Mutating an antibody against an ABM domain-containing protein

The target is an ABM domain-containing protein from the Bacteroidota/Chlorobiota group: MSIEYIRFKIGEEHQFNFVQAIREACKIIAAYPECLNYEIIQCEEDTTLFVWRIAWTSTDAHLNGFRKDKIFEPFYQLMQPFISFIQEMNHYNKIV

The starting antibody Fv, numbered sequentially along each chain: VH: DVKLVESGGGLVKPGGSLKLSCAASGFTFNYDFLSWVRQTPEKRLEWVAIIDGFVNGIYYSDSVKGRFTISRDNAKNTLYLQMSSLKSEDTAMYYCTRFSYSEETLKPKSYWGQGTSVTVSS VL: DIQMTQSPASLSASVGETVTITCRASGNINKYLAWYQQKQGKSPQLLVYNANELIDGVPSRFSGSGSGTQYSLKINSLQPEDFGSYYCQHHSSASLTFGGGTKLEIK

Predicted structure:
């Protein structure tokens, strides 16, 4: 199991549209068999900070499965306007 | 197919109350932004209220804040607008709306019902 | 709330003409602007989103443009089915304010 963390910094003027886009993107990713679960969370101390946590069956399933599947294009088009706000995007192994 | 059907409109006196309903089908009700928009007799479009189905975020226009309440019943796939302290300015056709994206093309889609008429008159 | 000022309020044009409708926002809306068309007796239909993104099935004779506080909808080579009312709406926040509308009538 591989955990993807995507950290965004989203100014207030973009948050309404960011939230709408990411919810539509979540509908797409939830339909993909190798996506185990997901959540999107907002920082309490700084409301411009968001984290998208996605659990994949493996890093390979994400990078060589989902990203190469035709379903990726609709997902990418939804998120493309917000890619420049990404602070971090990495895969993590679950230790505990 | 996405379908939105409004009901509950009618004639009401100033200061009165009405509850509008929007029966929804053809989509996952829990996650979408649903809203009420009204069109006045002068043909102006005015947003009224939004409910965010995922986090229960609720937003009202200043003209209705404190008087109207938007709510939803997921079991019945129904959106509501409870209207209180009605004024003549609230006379309008009330539309239930949904905003979404096309699965085929990724472009936004806006779905509107046919509307329900509310007349506030002495 | 951001106010939307739409002009003109009404417009007469002939088939084949090109028309432009404008919207001004009271503050920066970052291209978060939609255009709607409403035909007589029908509910509004979304034409343009994010200032310049045409919705599926909308003819290429429609185009949206603008940034900051000033936006336009252009209709080239008007067709009979283009007559009706047009509205802009910002979507930069949950306060989804509409413009006052433009009635496009056949000359």
């Amino acid at each position: 199991m591989s955990i993807e963390y995507i950290r965004f910094k989203i100014g207030e003027e973009h948050q309404f549209n960011f939230v709408q886009a990411i919810r539509e993107a979540c509908k797409i990713i939830a339909a993909y068999p190798e996506c185990l679960n997901y959540e999107i969370i907002q920082c309490e101390e700084d409301t411009t900070l968001f984290v998208w946590r996605i659990a994949w069956t493996s890093t390979d399933a994400h990078l060589n499965g989902f990203r190469k599947d035709k379903i990726f294009e609709p997902f990418y088009q939804l998120m493309q306007p917000f890619i420049s706000f990404i602070q971090e995007m990495n895969h993590y192994n679950k230790i505990v | 197919d996405v379908k939105l059907v409004e009901s509950g409109g009618g004639l009401v006196k100033p200061g009165g109350s009405l509850k509008l309903s929007c029966a929804a089908s053809g989509f996952t009700f829990n996650y979408d932004f649903l809203s009420w928009v009204r069109q006045t007799p002068e043909k102006r479009l005015e947003w009224v209220a939004i409910i965010d189905g995922f986090v229960n975020g609720i937003y009202y226009s200043d003209s209705v804040k404190g008087r109207f309440t938007i709510s939803r019943d997921n079991a019945k796939n129904t959106l509501y607008l409870q209207m209180s302290s009605l004024k003549s300015e609230d006379t309008a056709m009330y539309y239930c709306t949904r905003f979404s994206y096309s699965e085929e093309t990724l472009k936004p889609k806006s779905y509107w019902g046919q509307g329900t008429s509310v007349t506030v008159s002495s | 709330d951001i106010q939307m000022t739409q002009s003109p309020a009404s417009l007469s044009a002939s088939v084949g003409e090109t028309v432009t409708i404008t919207c001004r926002a009271s503050g920066n809306i970052n291209k978060y602007l939609a255009w709607y068309q409403q035909k007589q007796g029908k509910s509004p239909q979304l034409l343009v989103y994010n200032a310049n993104e045409l919705i599926d099935g909308v003819p290429s004779r429609f185009s949206g443009s603008g940034s900051g506080t000033q936006y336009s909808l252009k209709i080239n080579s008007l067709q009979p089915e283009d007559f009706g009312s047009y509205y802009c709406q910002h979507h930069s926040s949950a306060s989804l304010t509409f413009g006052g509308g433009t009635k496009l009538e056949i000359k």

All structures here are computer models, and every effect on binding is predicted from them rather than measured.

1. Problem: H:Asp52, in CDR-H2, forms a salt bridge with target Arg23 (H: and L: mark the antibody's heavy and light chains; target residues have no prefix). What does H:Asp52Phe do? Solution: Predicted affinity is far lower, and the model finds no reliable way to place the antibody. A bulky, neutral ring cannot pair with arginine's positive charge, which probably explains the loss. The starting design stays.

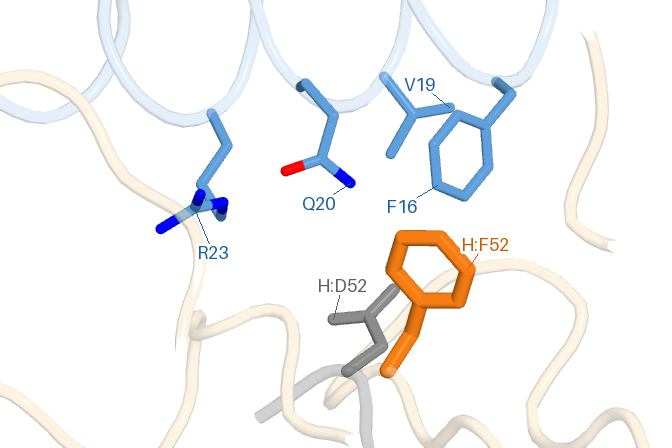
H:Asp52Phe near Phe16, Val19, Gln20 and Arg23, with the old side chain gray, the new one orange and target residues blue. Each close-up shows one of several predicted models, with close polar atoms joined by dashes; the text goes by what most predictions agree on, which may be fewer bonds.

2. Problem: L:Tyr32, in CDR-L1, hydrogen-bonds to His14 and rests against both His14 and Asn17. How does L:Tyr32Leu fare? Solution: Predicted affinity falls steeply, and the binding arrangement becomes uncertain. Leucine has neither a flat ring nor a hydroxyl, and this polar patch may need both. Tyrosine is retained.

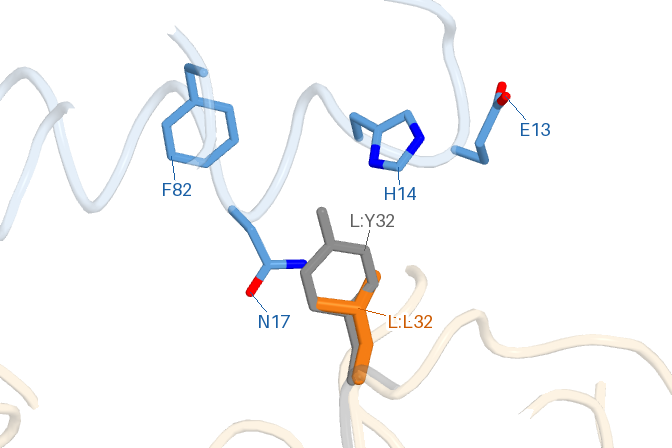
L:Tyr32Leu, laid onto the earlier design's pose, with Glu13, His14, Asn17 and Phe82.

3. Problem: H:Tyr31, in CDR-H1, only grazes Arg23 and Tyr38. What follows from H:Tyr31Asn? Solution: Predicted affinity is higher, making this the best design so far. The backbone of H:Asn31 hydrogen-bonds to Arg23, H:Phe54 gains contact with Ile22, and H:Val55 meets Val19, although the salt bridge from H:Asp32 to Lys27 disappears. Since the new bond uses the backbone, the benefit may come from how the loops settle rather than from asparagine's amide.

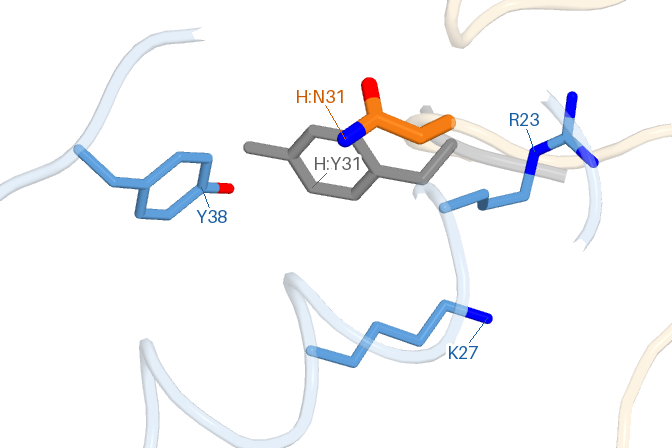
H:Tyr31Asn with Arg23, Lys27 and Tyr38.

4. Problem: H:Ser100, in CDR-H3, lightly brushes Glu24 and Lys27. What happens with H:Ser100Gln? Solution: Much lower predicted affinity rules it out. The glutamine makes no consistent contact with the target. Losing such faint contacts hardly explains the drop; perhaps the loop needs a small residue here to hold its shape.

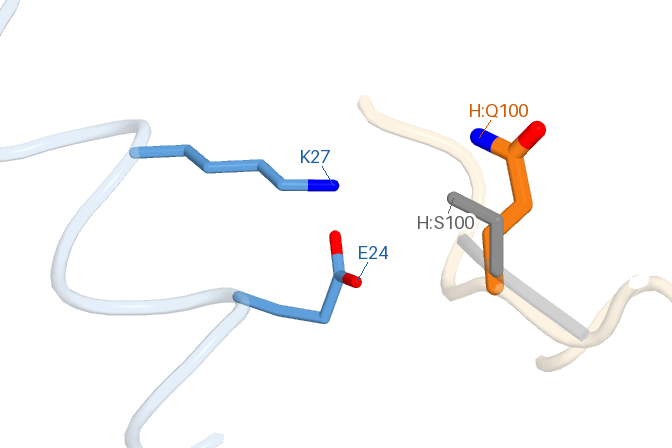
H:Ser100Gln beside Glu24 and Lys27.

5. Problem: H:Leu106, also in CDR-H3, lies against Pro74. What is the effect of H:Leu106Tyr? Solution: This design has higher predicted affinity and becomes the best so far. Tyrosine keeps Pro74 and also reaches Ile28 and Ile71, so its ring probably covers more of this nonpolar, helical surface. The gain comes even though H:Asn31 loses its bond to Arg23 and H:Phe54 loses contact with Val19 and Ile22.

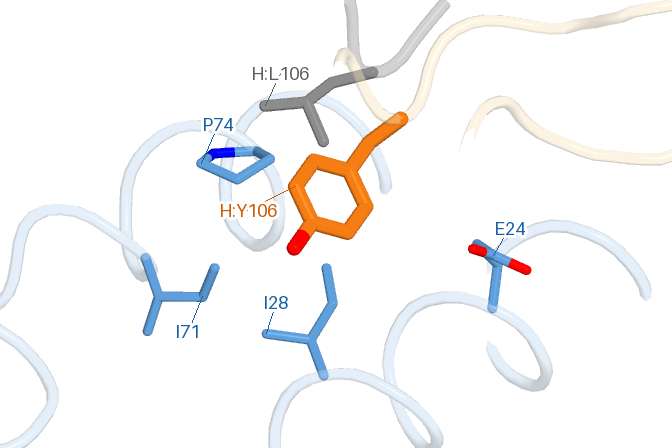
H:Leu106Tyr with Glu24, Ile28, Ile71 and Pro74.

6. Problem: H:Phe54, in CDR-H2, leans on Arg23. Where does H:Phe54Asn leave the design? Solution: Predicted affinity is essentially unchanged, and phenylalanine stays. Asparagine has no lasting target contact, while H:Phe99 now meets Gln20. Either the ring contributes little or the new contact makes up for it.

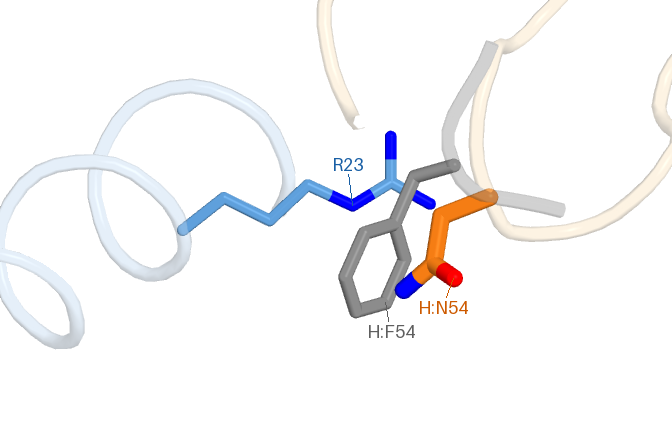
H:Phe54Asn next to Arg23.

7. Problem: In the best design so far, H:Asn31 has no stable contact with the target. What does H:Asn31Phe bring? Solution: There is no real change in predicted affinity, so asparagine remains. Phenylalanine just skims Arg23, and H:Tyr106 loses Ile71. A ring is tolerated here, which suggests that the gain in design 3 was not simply a matter of removing bulk.

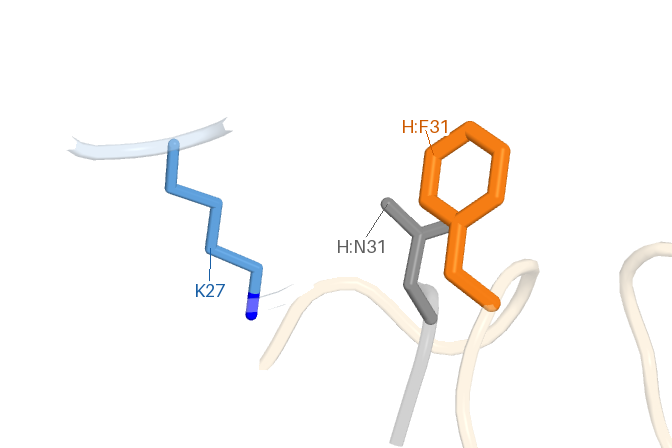
H:Asn31Phe shown with Lys27.

8. Problem: H:Phe33, in CDR-H1, sits against Phe16 and Gln20. How does H:Phe33Trp compare? Solution: Predicted affinity stays about level, and the mutation is not adopted. Tryptophan touches the same residues. There seems to be room for the larger ring, but it finds no new partner.

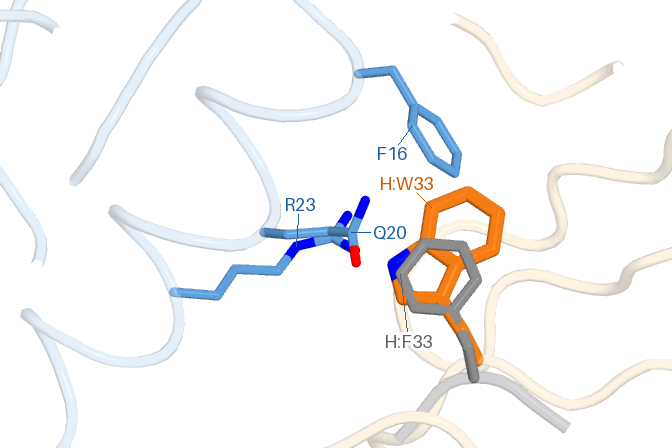
H:Phe33Trp with Phe16, Gln20 and Arg23.

9. Problem: H:Tyr101, in CDR-H3, packs against Glu24 and Leu78, while L:Ser92, in CDR-L3, only skims Glu13, Phe16 and Asn17. What comes of H:Tyr101Arg + L:Ser92Tyr? Solution: The pair has far lower predicted affinity and is dropped. The antibody shifts on the target. H:Arg101 forms a salt bridge with Glu24 and touches Lys27 but leaves Leu78, and the backbone of L:Tyr92 hydrogen-bonds to Asn17. H:Tyr106 loses Ile71 and Pro74, H:Phe54 trades Arg23 for Gln15, H:Asn31 regains Arg23, and H:Ile50 meets Phe16. The new contacts apparently cannot repay the lost packing, though this design alone cannot assign blame to either mutation.

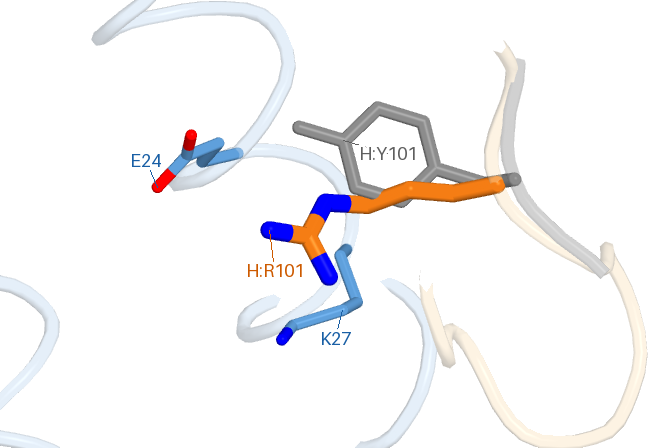
H:Tyr101Arg with Glu24 and Lys27, the old binder laid onto the new pose.

10. Problem: With H:Tyr101 again resting on Glu24 and Leu78, what does H:Tyr101Arg do by itself? Solution: Predicted affinity is far lower than for the best design so far, so tyrosine stays. Arginine touches both residues but forms no salt bridge, and H:Tyr106 loses Ile71. This mutation is thus enough for a large loss. A flexible, charged chain is probably a poor substitute for a ring beside Leu78, even with an acid nearby.

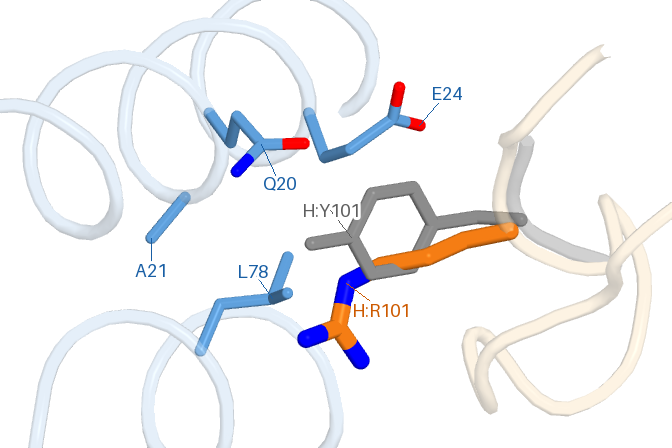
H:Tyr101Arg with Gln20, Ala21, Glu24 and Leu78.

11. Problem: L:Asn30, in CDR-L1, contacts His14 in a target loop. What results from L:Asn30Pro? Solution: Predicted affinity holds steady, and asparagine is kept. Proline touches Glu13 as well as His14, L:Ser92 hydrogen-bonds to the Glu13 backbone, H:Ile50 meets Phe16, and H:Phe99 meets Gln20. The loop seems to accept a rigid residue, but extra contacts need not mean stronger predicted binding.

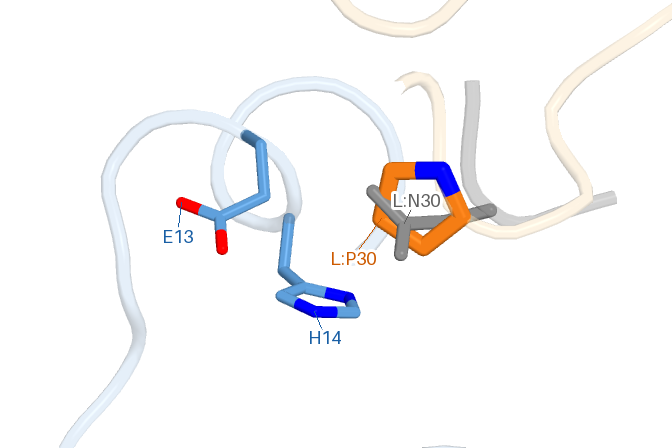
L:Asn30Pro beside Glu13 and His14.

12. Problem: L:Ala94, in CDR-L3, nestles against Phe16. How does L:Ala94Asp turn out? Solution: It lowers predicted affinity and is set aside. Aspartate still touches Phe16, while H:Tyr106 loses Ile71. The likely cost is pressing a carboxylate, which prefers water, against a nonpolar ring.

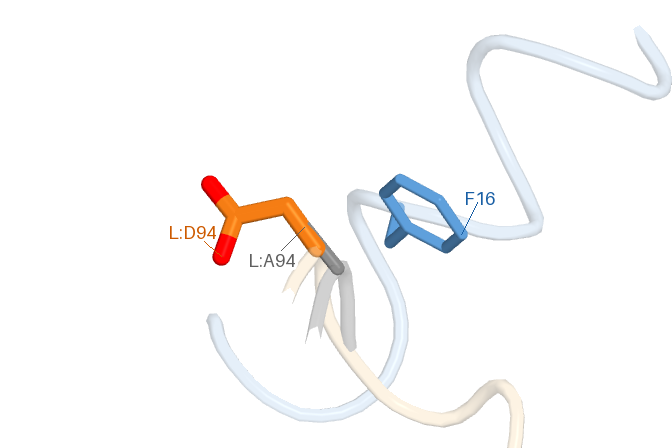
L:Ala94Asp next to Phe16.

13. Problem: H:Asp52 still holds its salt bridge with Arg23. What happens with H:Asp52Asn? Solution: Predicted affinity is much lower, so aspartate remains. Asparagine makes only glancing contact with Arg23; a restored H:Asn31 backbone bond to Arg23 and contact between H:Phe99 and Gln20 do not compensate. Asparagine is nearly the same size and shape as aspartate, so the negative charge is very likely what matters.

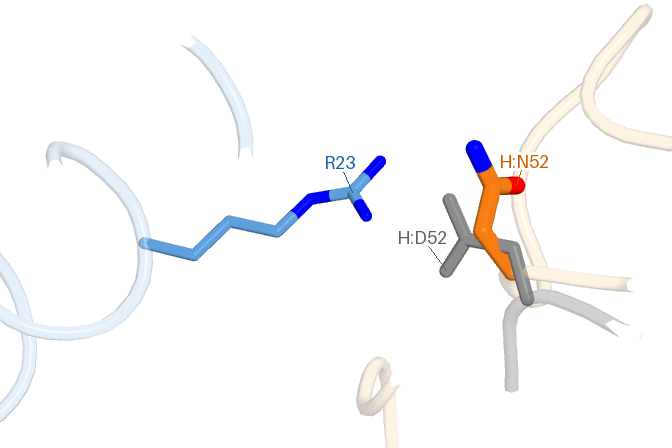
H:Asp52Asn next to Arg23.

14. Problem: H:Asp52 pairs with Arg23, and H:Tyr106 covers Ile28, Ile71 and Pro74. What is the effect of H:Asp52Trp + H:Tyr106Lys? Solution: Predicted affinity drops sharply, no dependable complex emerges, and neither mutation is kept. Removing the acid could suffice, judging by designs 1 and 13. Lysine also looks ill suited to a nonpolar patch, but its share cannot be separated.

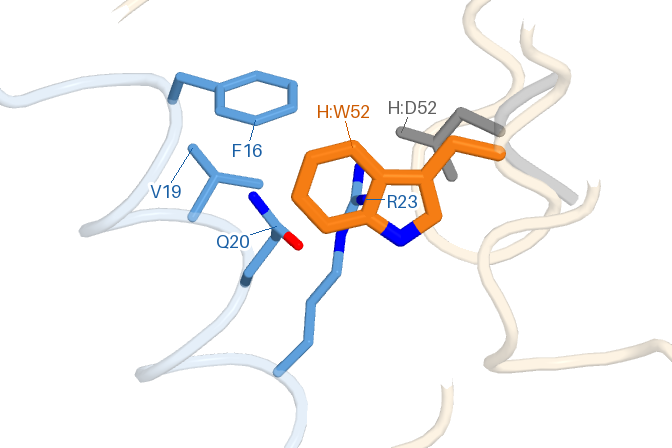
H:Asp52Trp, laid onto the earlier design's pose, with Phe16, Val19, Gln20 and Arg23.

15. Problem: Arg23 is met by both the charge of H:Asp52 and the ring of H:Phe54. How does H:Asp52Glu + H:Phe54Ser fare? Solution: Predicted affinity is lower, though by less than when position 52 loses its charge, and the pair is discarded. Glutamate preserves the salt bridge, serine has no regular target contact, and H:Tyr106 loses Ile71. Because design 6 tolerates losing the ring, glutamate's extra length may be responsible, but serine could also contribute.

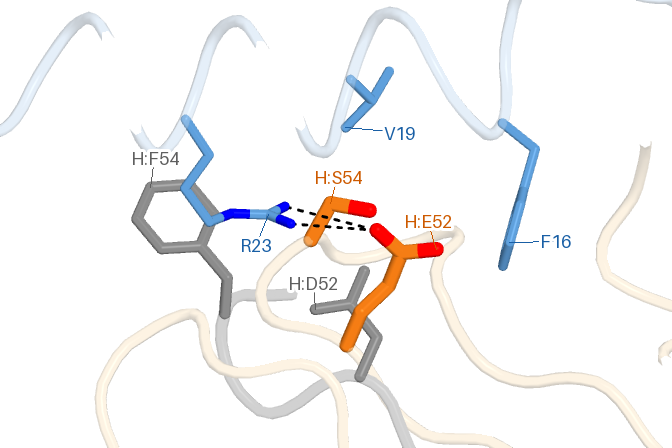
H:Asp52Glu + H:Phe54Ser with Phe16, Val19 and Arg23.

16. Problem: H:Phe33 lies on Phe16 and Gln20, and L:Ser92 grazes Glu13, Phe16 and Asn17. What follows from H:Phe33Leu + L:Ser92Gln? Solution: Together they give higher predicted affinity, and both are kept. L:Gln92 packs against Glu13, while H:Leu33 only brushes Phe16, Gln20 and Arg23. H:Asn31 recovers its backbone bond to Arg23, and H:Phe54 returns to Val19 and Ile22. The smaller leucine may let the heavy chain settle closer, and glutamine's reach may suit the polar loop, but neither is tested alone.

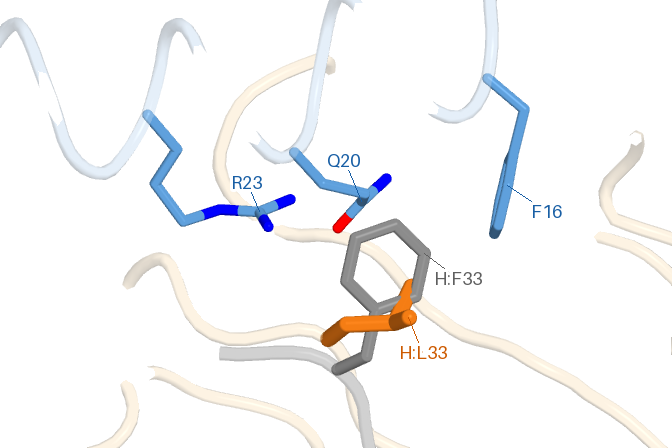
H:Phe33Leu with Phe16, Gln20 and Arg23.

Design 16 is the best overall, carrying H:Tyr31Asn + H:Phe33Leu + H:Leu106Tyr + L:Ser92Gln. Its interface is modelled with confidence, and its predicted affinity is far higher than that of the starting design.

Its sequence is: VH: DVKLVESGGGLVKPGGSLKLSCAASGFTFNNDLLSWVRQTPEKRLEWVAIIDGFVNGIYYSDSVKGRFTISRDNAKNTLYLQMSSLKSEDTAMYYCTRFSYSEETYKPKSYWGQGTSVTVSS VL: DIQMTQSPASLSASVGETVTITCRASGNINKYLAWYQQKQGKSPQLLVYNANELIDGVPSRFSGSGSGTQYSLKINSLQPEDFGSYYCQHHQSASLTFGGGTKLEIK

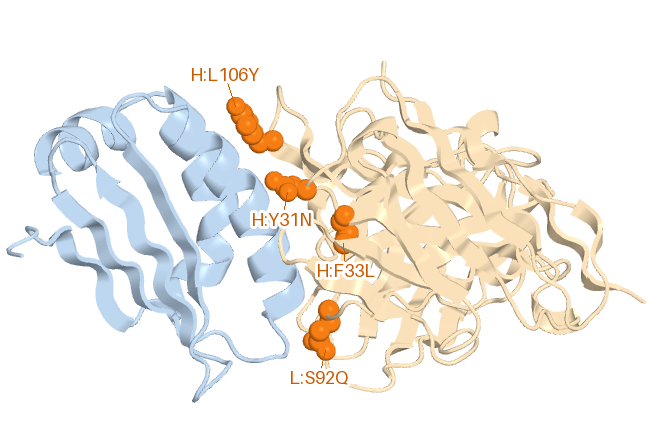
The final complex, with the target pale blue, the binder pale orange and the side chains that differ from the start as orange spheres.

What does this target want from a binder? The predictions favor an acid at H:52 facing Arg23, with aspartate the best supported choice. They favor tyrosine at H:101 against Glu24 and Leu78, at H:106 over Ile28 and Pro74, and at L:32 beside His14 and Asn17. Phe16 appears to suit nonpolar neighbors, here L:Ala94 and L:Leu96. The final model also has H:Asp32 paired with Lys27, L:His91 hydrogen-bonded to Asn17 and H:Val55 against Val19, though none of these is mutated.

Positions H:31, H:33, H:54 and L:30 look more forgiving, with the preferred combination including asparagine at H:31 and leucine at H:33 alongside glutamine at L:92. The predictions argue against neutralizing H:52, replacing the tyrosine at L:32 with leucine or the one at H:101 with arginine, putting an acid against Phe16, and enlarging the serine at H:100 to glutamine, however little that serine seems to touch.